# Reading a minibinder's interface with a peptidase

Let's begin with a tyrosine. It sits in a helix of our target, a peptidase from Micrococcales, and both ends of a 70-residue minibinder gather around its ring. We will mutate that binder, comparing each design with the best so far, the baseline. Every structure and every statement about binding here comes from a computer model, and none from an experiment.

Here is the target: MVIRWQGVAIVGSVVAATVIPAGPASAWVDSRCGLWTATASYRHASGLSSVYITANVDAKGLWNSNSDVNFVPAASGQTEKVYMTAYNVWSADYDGLWTADDCNANGHSIGTVNVMLNRVYTDSYSSSGKKQVMVHELGHAIGLGHTGSASCSGQPIMYGSSDRYFTCGHIAPQTDDINGANALV

And here is the starting binder: MNPIRSAFNRLVEKFNGNLDLIYEAMKKGLNPKLAEAVLKFLEKFEGKEFTLKELKEEFDKKLDEYLKSQ

Computed backbone of the complex, before any changes:
């Protein structure tokens, strides 16, 4: 980014924006690759241990209870929308990951999306620690991007590191996350 | 950076090296086995002089050893 563009953006911000209280609160981001509708089927990966299945069920339950999103188990033979996994990626420095093969022009993921907990780290997490990673990755599946600051006040679950939990104690979707999810589905 | 190391480093700065507060925050996020290892690590610093840099560097070494042994 060039410095004159940054200076132009600063000059373009009128004093009124500094009075609006929305400045310190996180504002959700549309990743342009989220759910088509509020209801999305999910499936646990084959062979997933009970502690990870529990984390998955609790995490989707927190979204279902707090937002318009409705994660439901995929029926036998149904192609799931969200495939919930956990495995080791030794070279990575992330504890969770969301991936999609493609996104359409309307901002929706095409086909099954994958969410994974990186067991290199999450095997050493508490049940709450595992759960909060899955809540965060399901936020990506919904269509939310990273947002928020290091400040714990109002920090969304979509803050881009597990400091959201270790430092700020957040596990469930926060107000900004819920507003974003409801806007997108 | 390893997310467990990142969390520890951030808590060291947040609590300015207060070992009890760092432990209580880390413990909430860790399984009992690693939480006990973190406690034993921090106990080595109890009553001693150390810089925040020293605390973070020694934790990184011990965390690497722990994770490789799992």
């Amino acid at each position: 980014m060039v410095i004159r563009w940054q200076g132009v953006a600063i000059v373009g911000s009128v004093v009124a924006a500094t009075v609006i209280p929305a400045g310190p609160a996180s504002a959700w981001v549309d990743s342009r690759c989220g759910l088509w509708t509020a209801t999305a089927s999910y499936r646990h990966a084959s062979g997933l241990s009970s502690v990870y299945i529990t984390a998955n069920v609790d995490a989707k339950g927190l979204w279902n209870s707090n937002s318009d999103v409705n994660f439901v188990p995929a029926a036998s033979g149904q192609t799931e929308k969200v495939y919930m996994t956990a495995y080791n990626v030794w070279s990575a420095d992330y504890d969770g990951l969301w991936t999609a093969d493609d996104c359409n022009a309307n901002g929706h993921s095409i086909g099954t999306v994958n969410v994974m907990l990186n067991r290199v780290y999450t095997d050493s997490y508490s049940s709450s620690g595992k759960k909060q990673v899955m809540v965060h990755e399901l936020g990506h599946a919904i269509g939310l991007g990273h947002t928020g600051s290091a400040s714990c006040s109002g920090q969304p679950i979509m803050y881009g590191s597990s400091d959201r939990y270790f430092t700020c104690g957040h596990i469930a979707p926060q107000t900004d996350d819920i507003n974003g999810a409801n806007a997108l589905v | 950076m390893n997310p467990i190391r990142s969390a520890f480093n951030r808590l060291v700065e947040k609590f300015n090296g207060n070992l009890d507060l760092i432990y209580e925050a880390m413990k909430k996020g860790l399984n009992p086995k690693l939480a006990e290892a973190v406690l034993k690590f921090l106990e080595k610093f109890e009553g001693k002089e150390f810089t925040l840099k020293e605390l973070k560097e020694e934790f990184d070494k011990k965390l690497d050893e722990y994770l490789k042994s799992q």

Our tyrosine is the target's Y121, met by binder residues N2, P3, I4 and L67. Nearby, the binder's first helix runs past target D163, F166 and T167, while the turn after its second helix lies against target residues D123 to S126.

## Helix 1 and the surface around D163 and F166

We start with R10Y+A25M. Binder R10, in helix 1, packs against target D163 and forms a salt bridge with it. A25, in helix 2, only grazes target F166. The pair is predicted to diminish binding sharply, and the model cannot place the binder with confidence. Tyrosine has no positive charge to offer the aspartate, and methionine may crowd a small space, but we cannot separate the two effects.

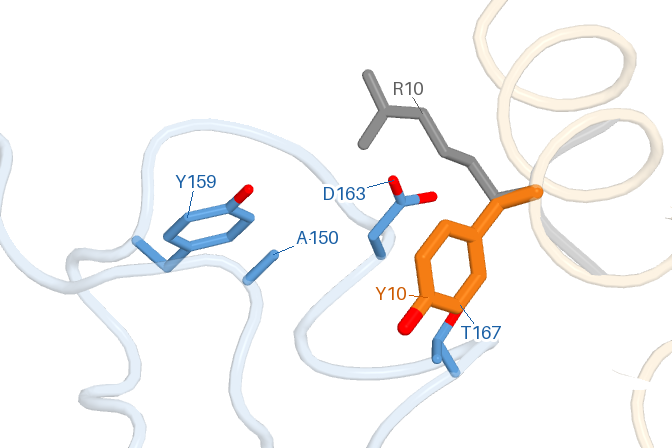
R10Y beside target Y159, D163 and T167, with the old side chain in gray, the new one in orange and target residues in blue. These views use one predicted model apiece and draw its polar contacts as dashes; only those that persist from model to model count as bonds in the text.

Now F15Y, in helix 1, where the phenylalanine has no lasting contact with the target. Predicted binding is essentially unchanged, so we keep the baseline. The tyrosine also stays clear of the target, and its extra hydroxyl seems to be tolerated.

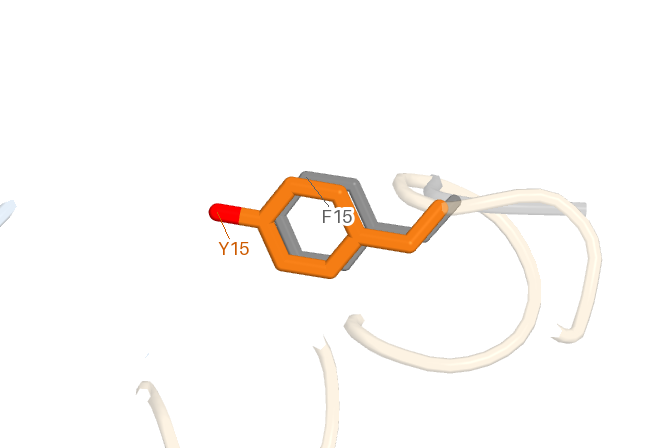
F15Y, with no target residue near enough to show.

L11A shortens a helix 1 leucine that just brushes target F166 and T167. This design comes out far behind in the prediction, with no reliable pose. Such light contacts hardly explain so large a loss. Perhaps the leucine supports the binder's own core, holding helix 1 where its neighbors can reach the target.

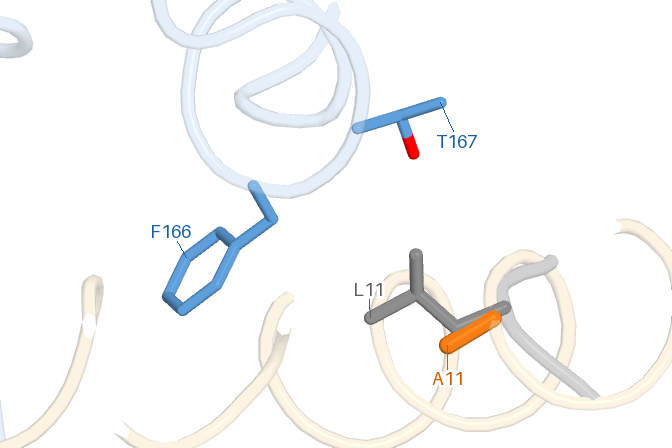
L11A near target F166 and T167, with the two designs superimposed.

## The Y121 and S124 patch

Consider N2L+N31S, both in binder loops. N2 rests on target Y121. N31 packs on target S124, shares a backbone hydrogen bond with it, and also bonds to the backbone of D123. Together the mutations are predicted to diminish binding greatly, and no dependable pose emerges. Serine may be too short to reach D123, while leucine gives up the polar group with which asparagine often caps the start of a helix. Either could be responsible.

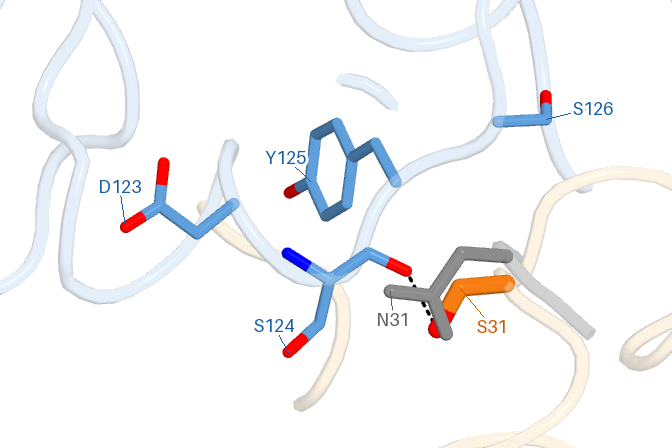
N31S beside target D123, S124, Y125 and S126.

With I4Y+L11V we change two residues in helix 1. I4 packs against target Y121 and Y125, and L11 makes those faint contacts with F166 and T167. The prediction puts this design a long way behind, its placement uncertain. A tyrosine may not fit against the two target rings. But valine, like alanine before it, shrinks position 11, and that alone might account for the loss.

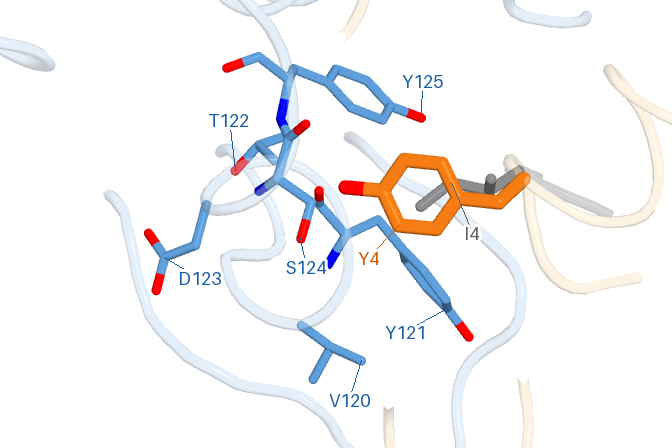
I4Y near target V120, Y121, S124 and Y125, with the two designs superimposed.

## Along D163 and T167

S6R replaces a helix 1 serine that scarcely reaches target D163. This mutation is predicted to boost binding, and it enters the baseline. The arginine now packs on D163, alongside binder R10. A long, positive side chain plausibly suits this acidic spot, although the modelled contact is packing, with no new salt bridge.

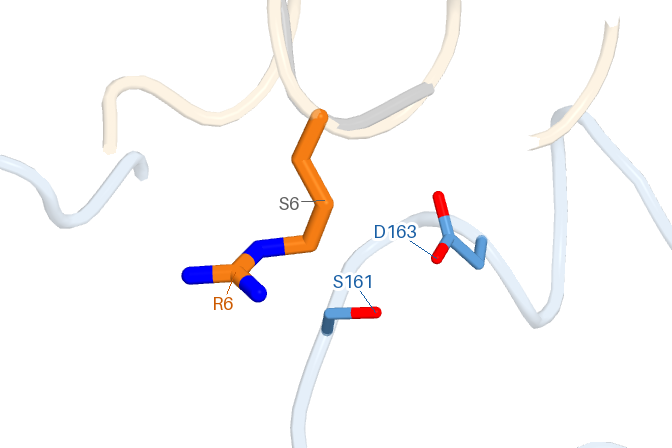
S6R near target S161 and D163, with the two designs superimposed.

Farther along the helix we have K14R. The lysine lies against target T167 and donates a hydrogen bond to its backbone. Binding is predicted to diminish steeply, and the model no longer settles on a pose. The charge is the same, so shape is the likelier cause: arginine's broad, flat tip may not fit where lysine's compact amine does.

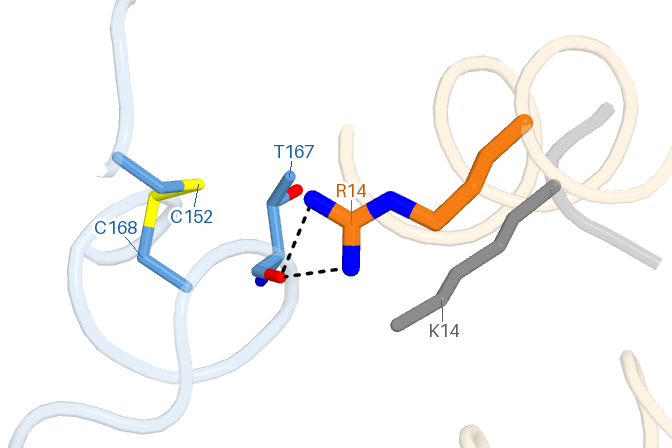
K14R beside target C152, T167 and C168.

Next, R6Y+A25L exchanges the arginine resting on target D163 and the alanine at the edge of F166. It comes out far behind in the prediction, without a trustworthy pose. Losing a positive charge near D163 could hurt, and so could bulk at position 25. Notice that both enlargements of A25 accompany the loss of an arginine, so neither tells us about A25 alone.

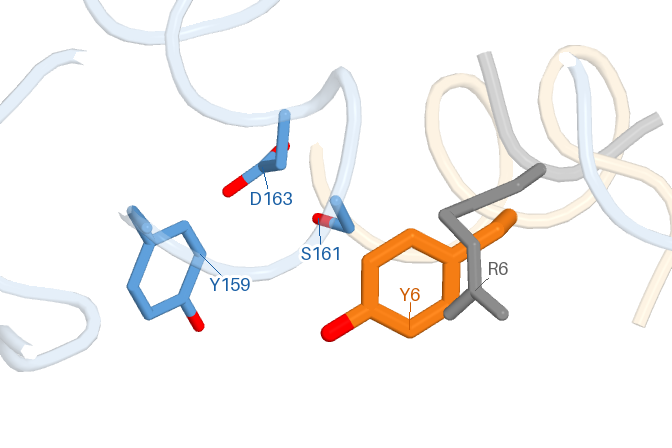
R6Y beside target Y159, S161 and D163.

## The binder's loops and the S124 to S126 stretch

N16L+E49M alters two loop residues, neither in steady contact with the target. The pair is predicted to diminish binding severely, leaving the pose in doubt. The contacts offer no explanation. One possibility is that hydrophobic replacements unsettle loops that favor polar residues.

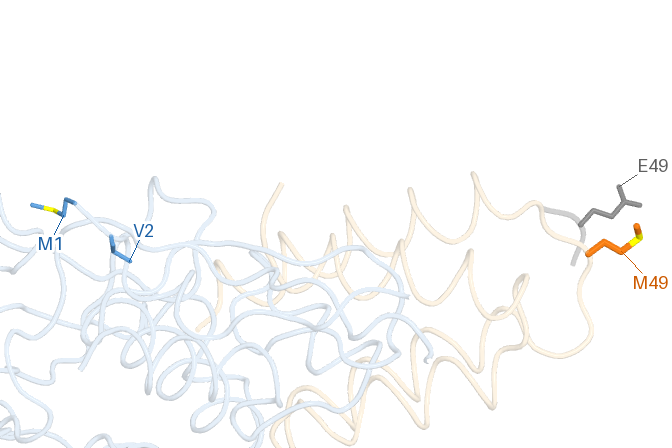
E49M, with target M1 and V2 drawn.

Then comes G29Y+L30H. Binder G29 ends helix 2 and makes a backbone-to-backbone hydrogen bond with target S126, while L30, in the following loop, packs on target F166. In the prediction this design falls far behind, and the binder adopts a different pose. Y29 hydrogen-bonds to target T99. H30 packs on target W98, A100 and C103, with hydrogen bonds to T99 and the backbone of A100. These new contacts do not make up for the old arrangement, which may depend on glycine's freedom to turn, on leucine's fit against F166, or on both.

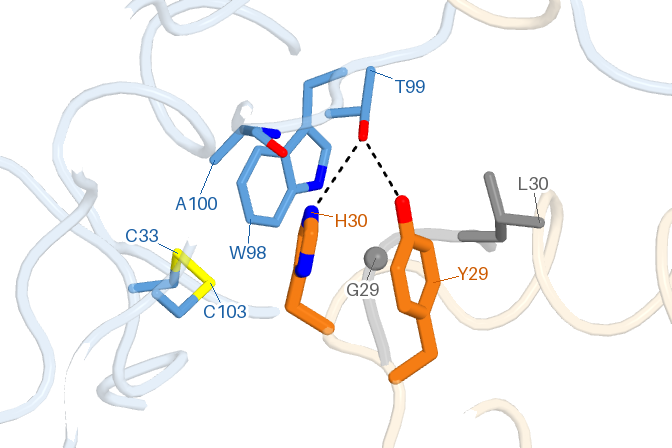
G29Y+L30H with target W98, T99, A100 and C103, the two designs superimposed.

In L34M+S69A, the helix 3 leucine packs on target S124, and the helix 4 serine has no regular partner on the target. This one comes out ahead in the prediction, and we carry both mutations forward. M34 still packs on S124, and A69 stays off the target. Elsewhere, binder K68 now meets target W90, and binder Q70 meets S124. Flexible methionine may fit better, or helix-favoring alanine may steady the binder's tail. We cannot credit either separately.

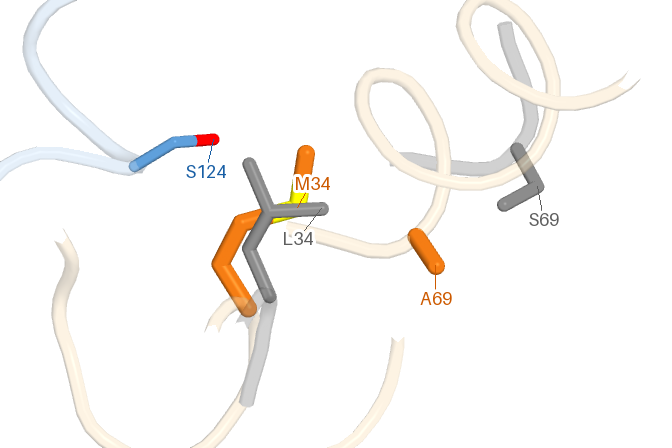
L34M+S69A, with target S124 drawn.

## The D95 corner and the supporting scaffold

P3E changes the proline at the start of helix 1, which in this baseline packs on target D95 and Y121. The mutation is predicted to diminish binding heavily, and no convincing pose remains. We can infer that a compact, rigid ring suits this corner. Glutamate removes it and probably adds repulsion from target D93 and D95.

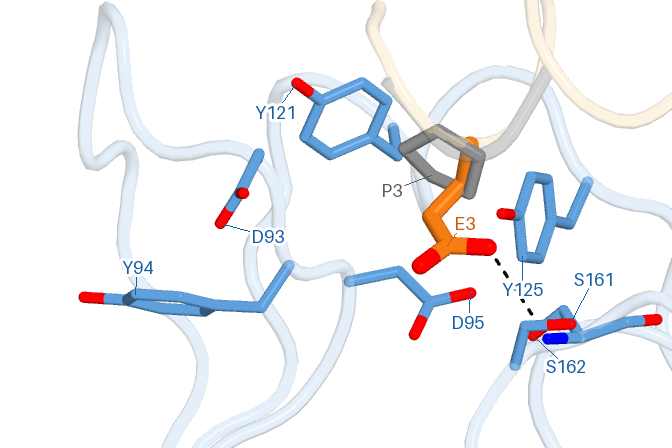
P3E among target D93, D95, Y121 and Y125.

Take N18D+K53E, in a loop and helix 4 respectively. Neither original residue holds a contact with the target. The combination is predicted to boost binding and becomes our baseline. Neither new residue engages the target, and binder R6 actually loses a contact it had with target S161. The contacts do not explain the gain, though the added negative charge might favor the binder's own fold.

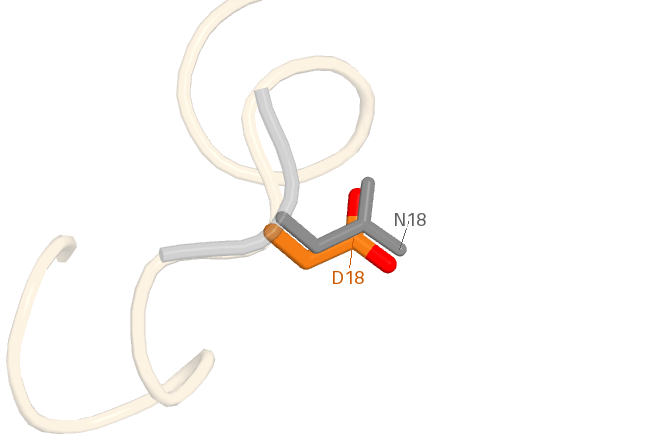
N18D, with no target residue within drawing range.

Y66W enlarges an aromatic residue in helix 4 that has no persistent target contact. It comes out behind in the prediction. The tryptophan does not engage the target either, although binder Q70 gains a hydrogen bond to target S124. The larger ring may shift helix 4 at a cost that this bond does not repay.

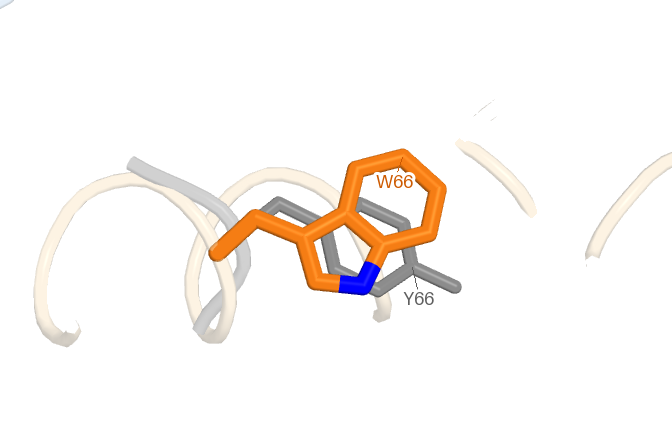
Y66W, with no target residue close enough to appear.

A37F puts a ring in place of a helix 3 alanine that stays off the target. Predicted binding diminishes. F37 finds no target partner, and binder K68 loses its packing on target W90. Perhaps the added bulk nudges the binder's helices apart.

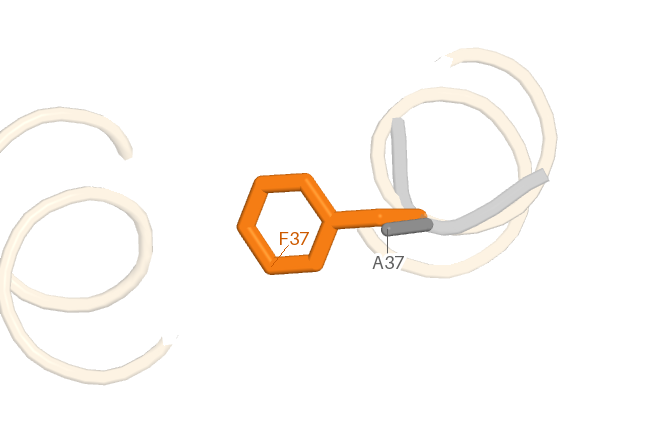
A37F, with no target residue nearby to draw.

L21K+K62E changes helices 2 and 4, again at positions without steady target contacts. The prediction puts it about level with the baseline, which we retain. Both new side chains stay off the target. Binder K68 loses target W90 here too, which suggests that this contact is dispensable and does not by itself explain the A37F result.

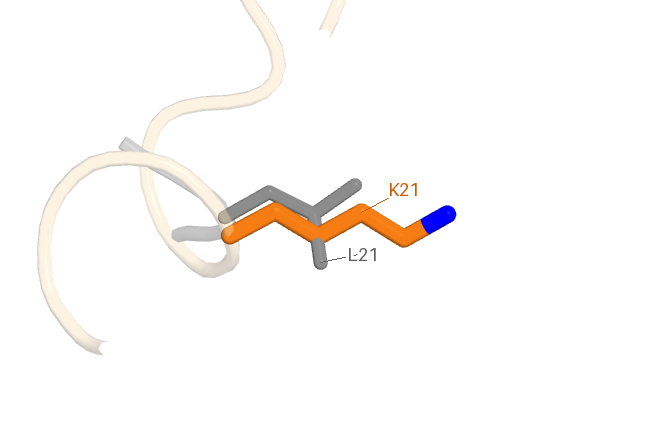
L21K, with no target residue in range.

## Against the rings of Y121 and F166

P3L+L30H changes the proline on target D95 and Y121 together with the leucine on target F166. The design lands far behind in the prediction, and its pose is unresolved. Leucine brings no charge to position 3, so loss of proline's shape could be the thread shared with P3E. However, the more polar histidine at position 30 also appears in the design that changes pose, and it could be responsible here.

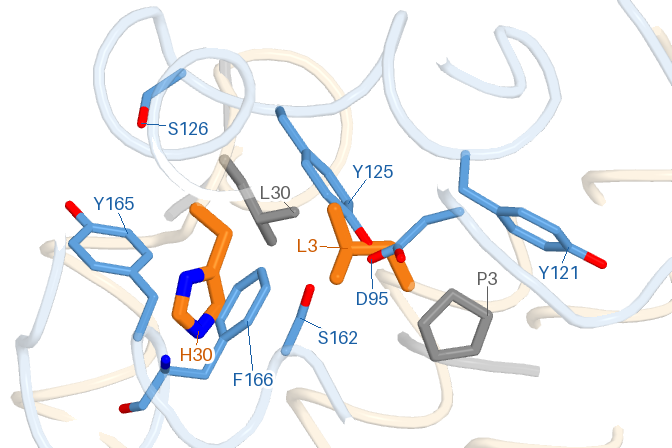
P3L+L30H near target D95, Y121, Y165 and F166, with the two designs superimposed.

L67A trims the helix 4 leucine that packs on target Y121. This is predicted to diminish binding substantially. Alanine no longer holds the tyrosine, binder I4 also loses Y121, and binder K68 loses W90, while P3 picks up target D93. The leucine seems to brace a whole cluster, so removing it loosens other contacts as well.

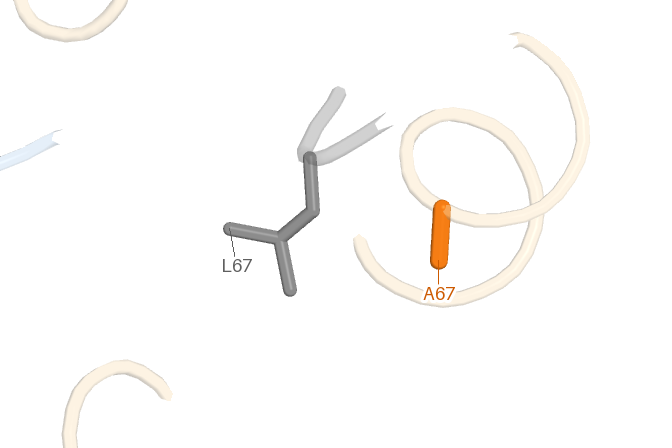
L67A with the two designs superimposed and no target residue near enough to show.

## What this surface asks of a binder

The best design carries S6R+N18D+L34M+K53E+S69A. It comes out far ahead of the start in the prediction, with a confidently modelled interface.

Its sequence is: MNPIRRAFNRLVEKFNGDLDLIYEAMKKGLNPKMAEAVLKFLEKFEGKEFTLEELKEEFDKKLDEYLKAQ

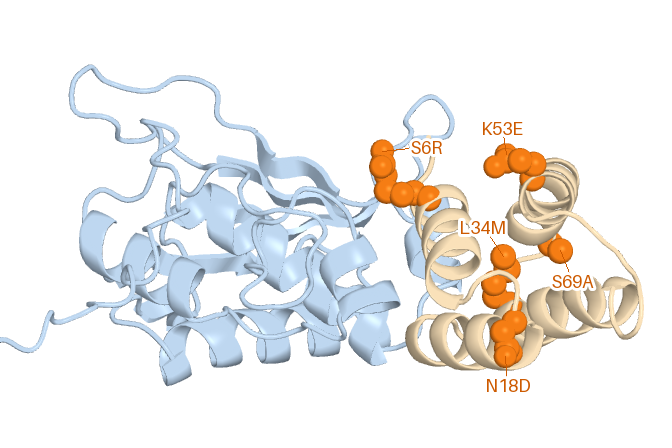
The final complex, with the target in pale blue, the binder in pale orange and the side chains that differ from the start as orange spheres.

So what do the predictions favor? Around target Y121 and Y125, they favor close nonpolar packing from binder P3, I4 and L67, with proline at position 3 and a full-sized leucine at 67. At target D163, they favor long, positive side chains, R6 for packing and R10 for the salt bridge. At target T167, they prefer lysine at position 14 to arginine. Target F166 is covered by binder A7 and L30, with L11 apparently needed as support.

Along target D123 to S126, the favored designs keep the hydrogen bonds of binder K28, G29 and N31, with M34 resting on S124. The evidence for I4, R10, G29, L30, N31 and M34 comes from paired mutations, so their individual roles are less certain.

The predictions argue against shrinking L11 or L67, placing an acid at position 3, adding bulk at 37 or 66, and making loop positions 16 and 49 hydrophobic together. They favor keeping the close fit at Y121 and F166, offering D163 positive neighbors, and taking care of the scaffold that holds those side chains in place.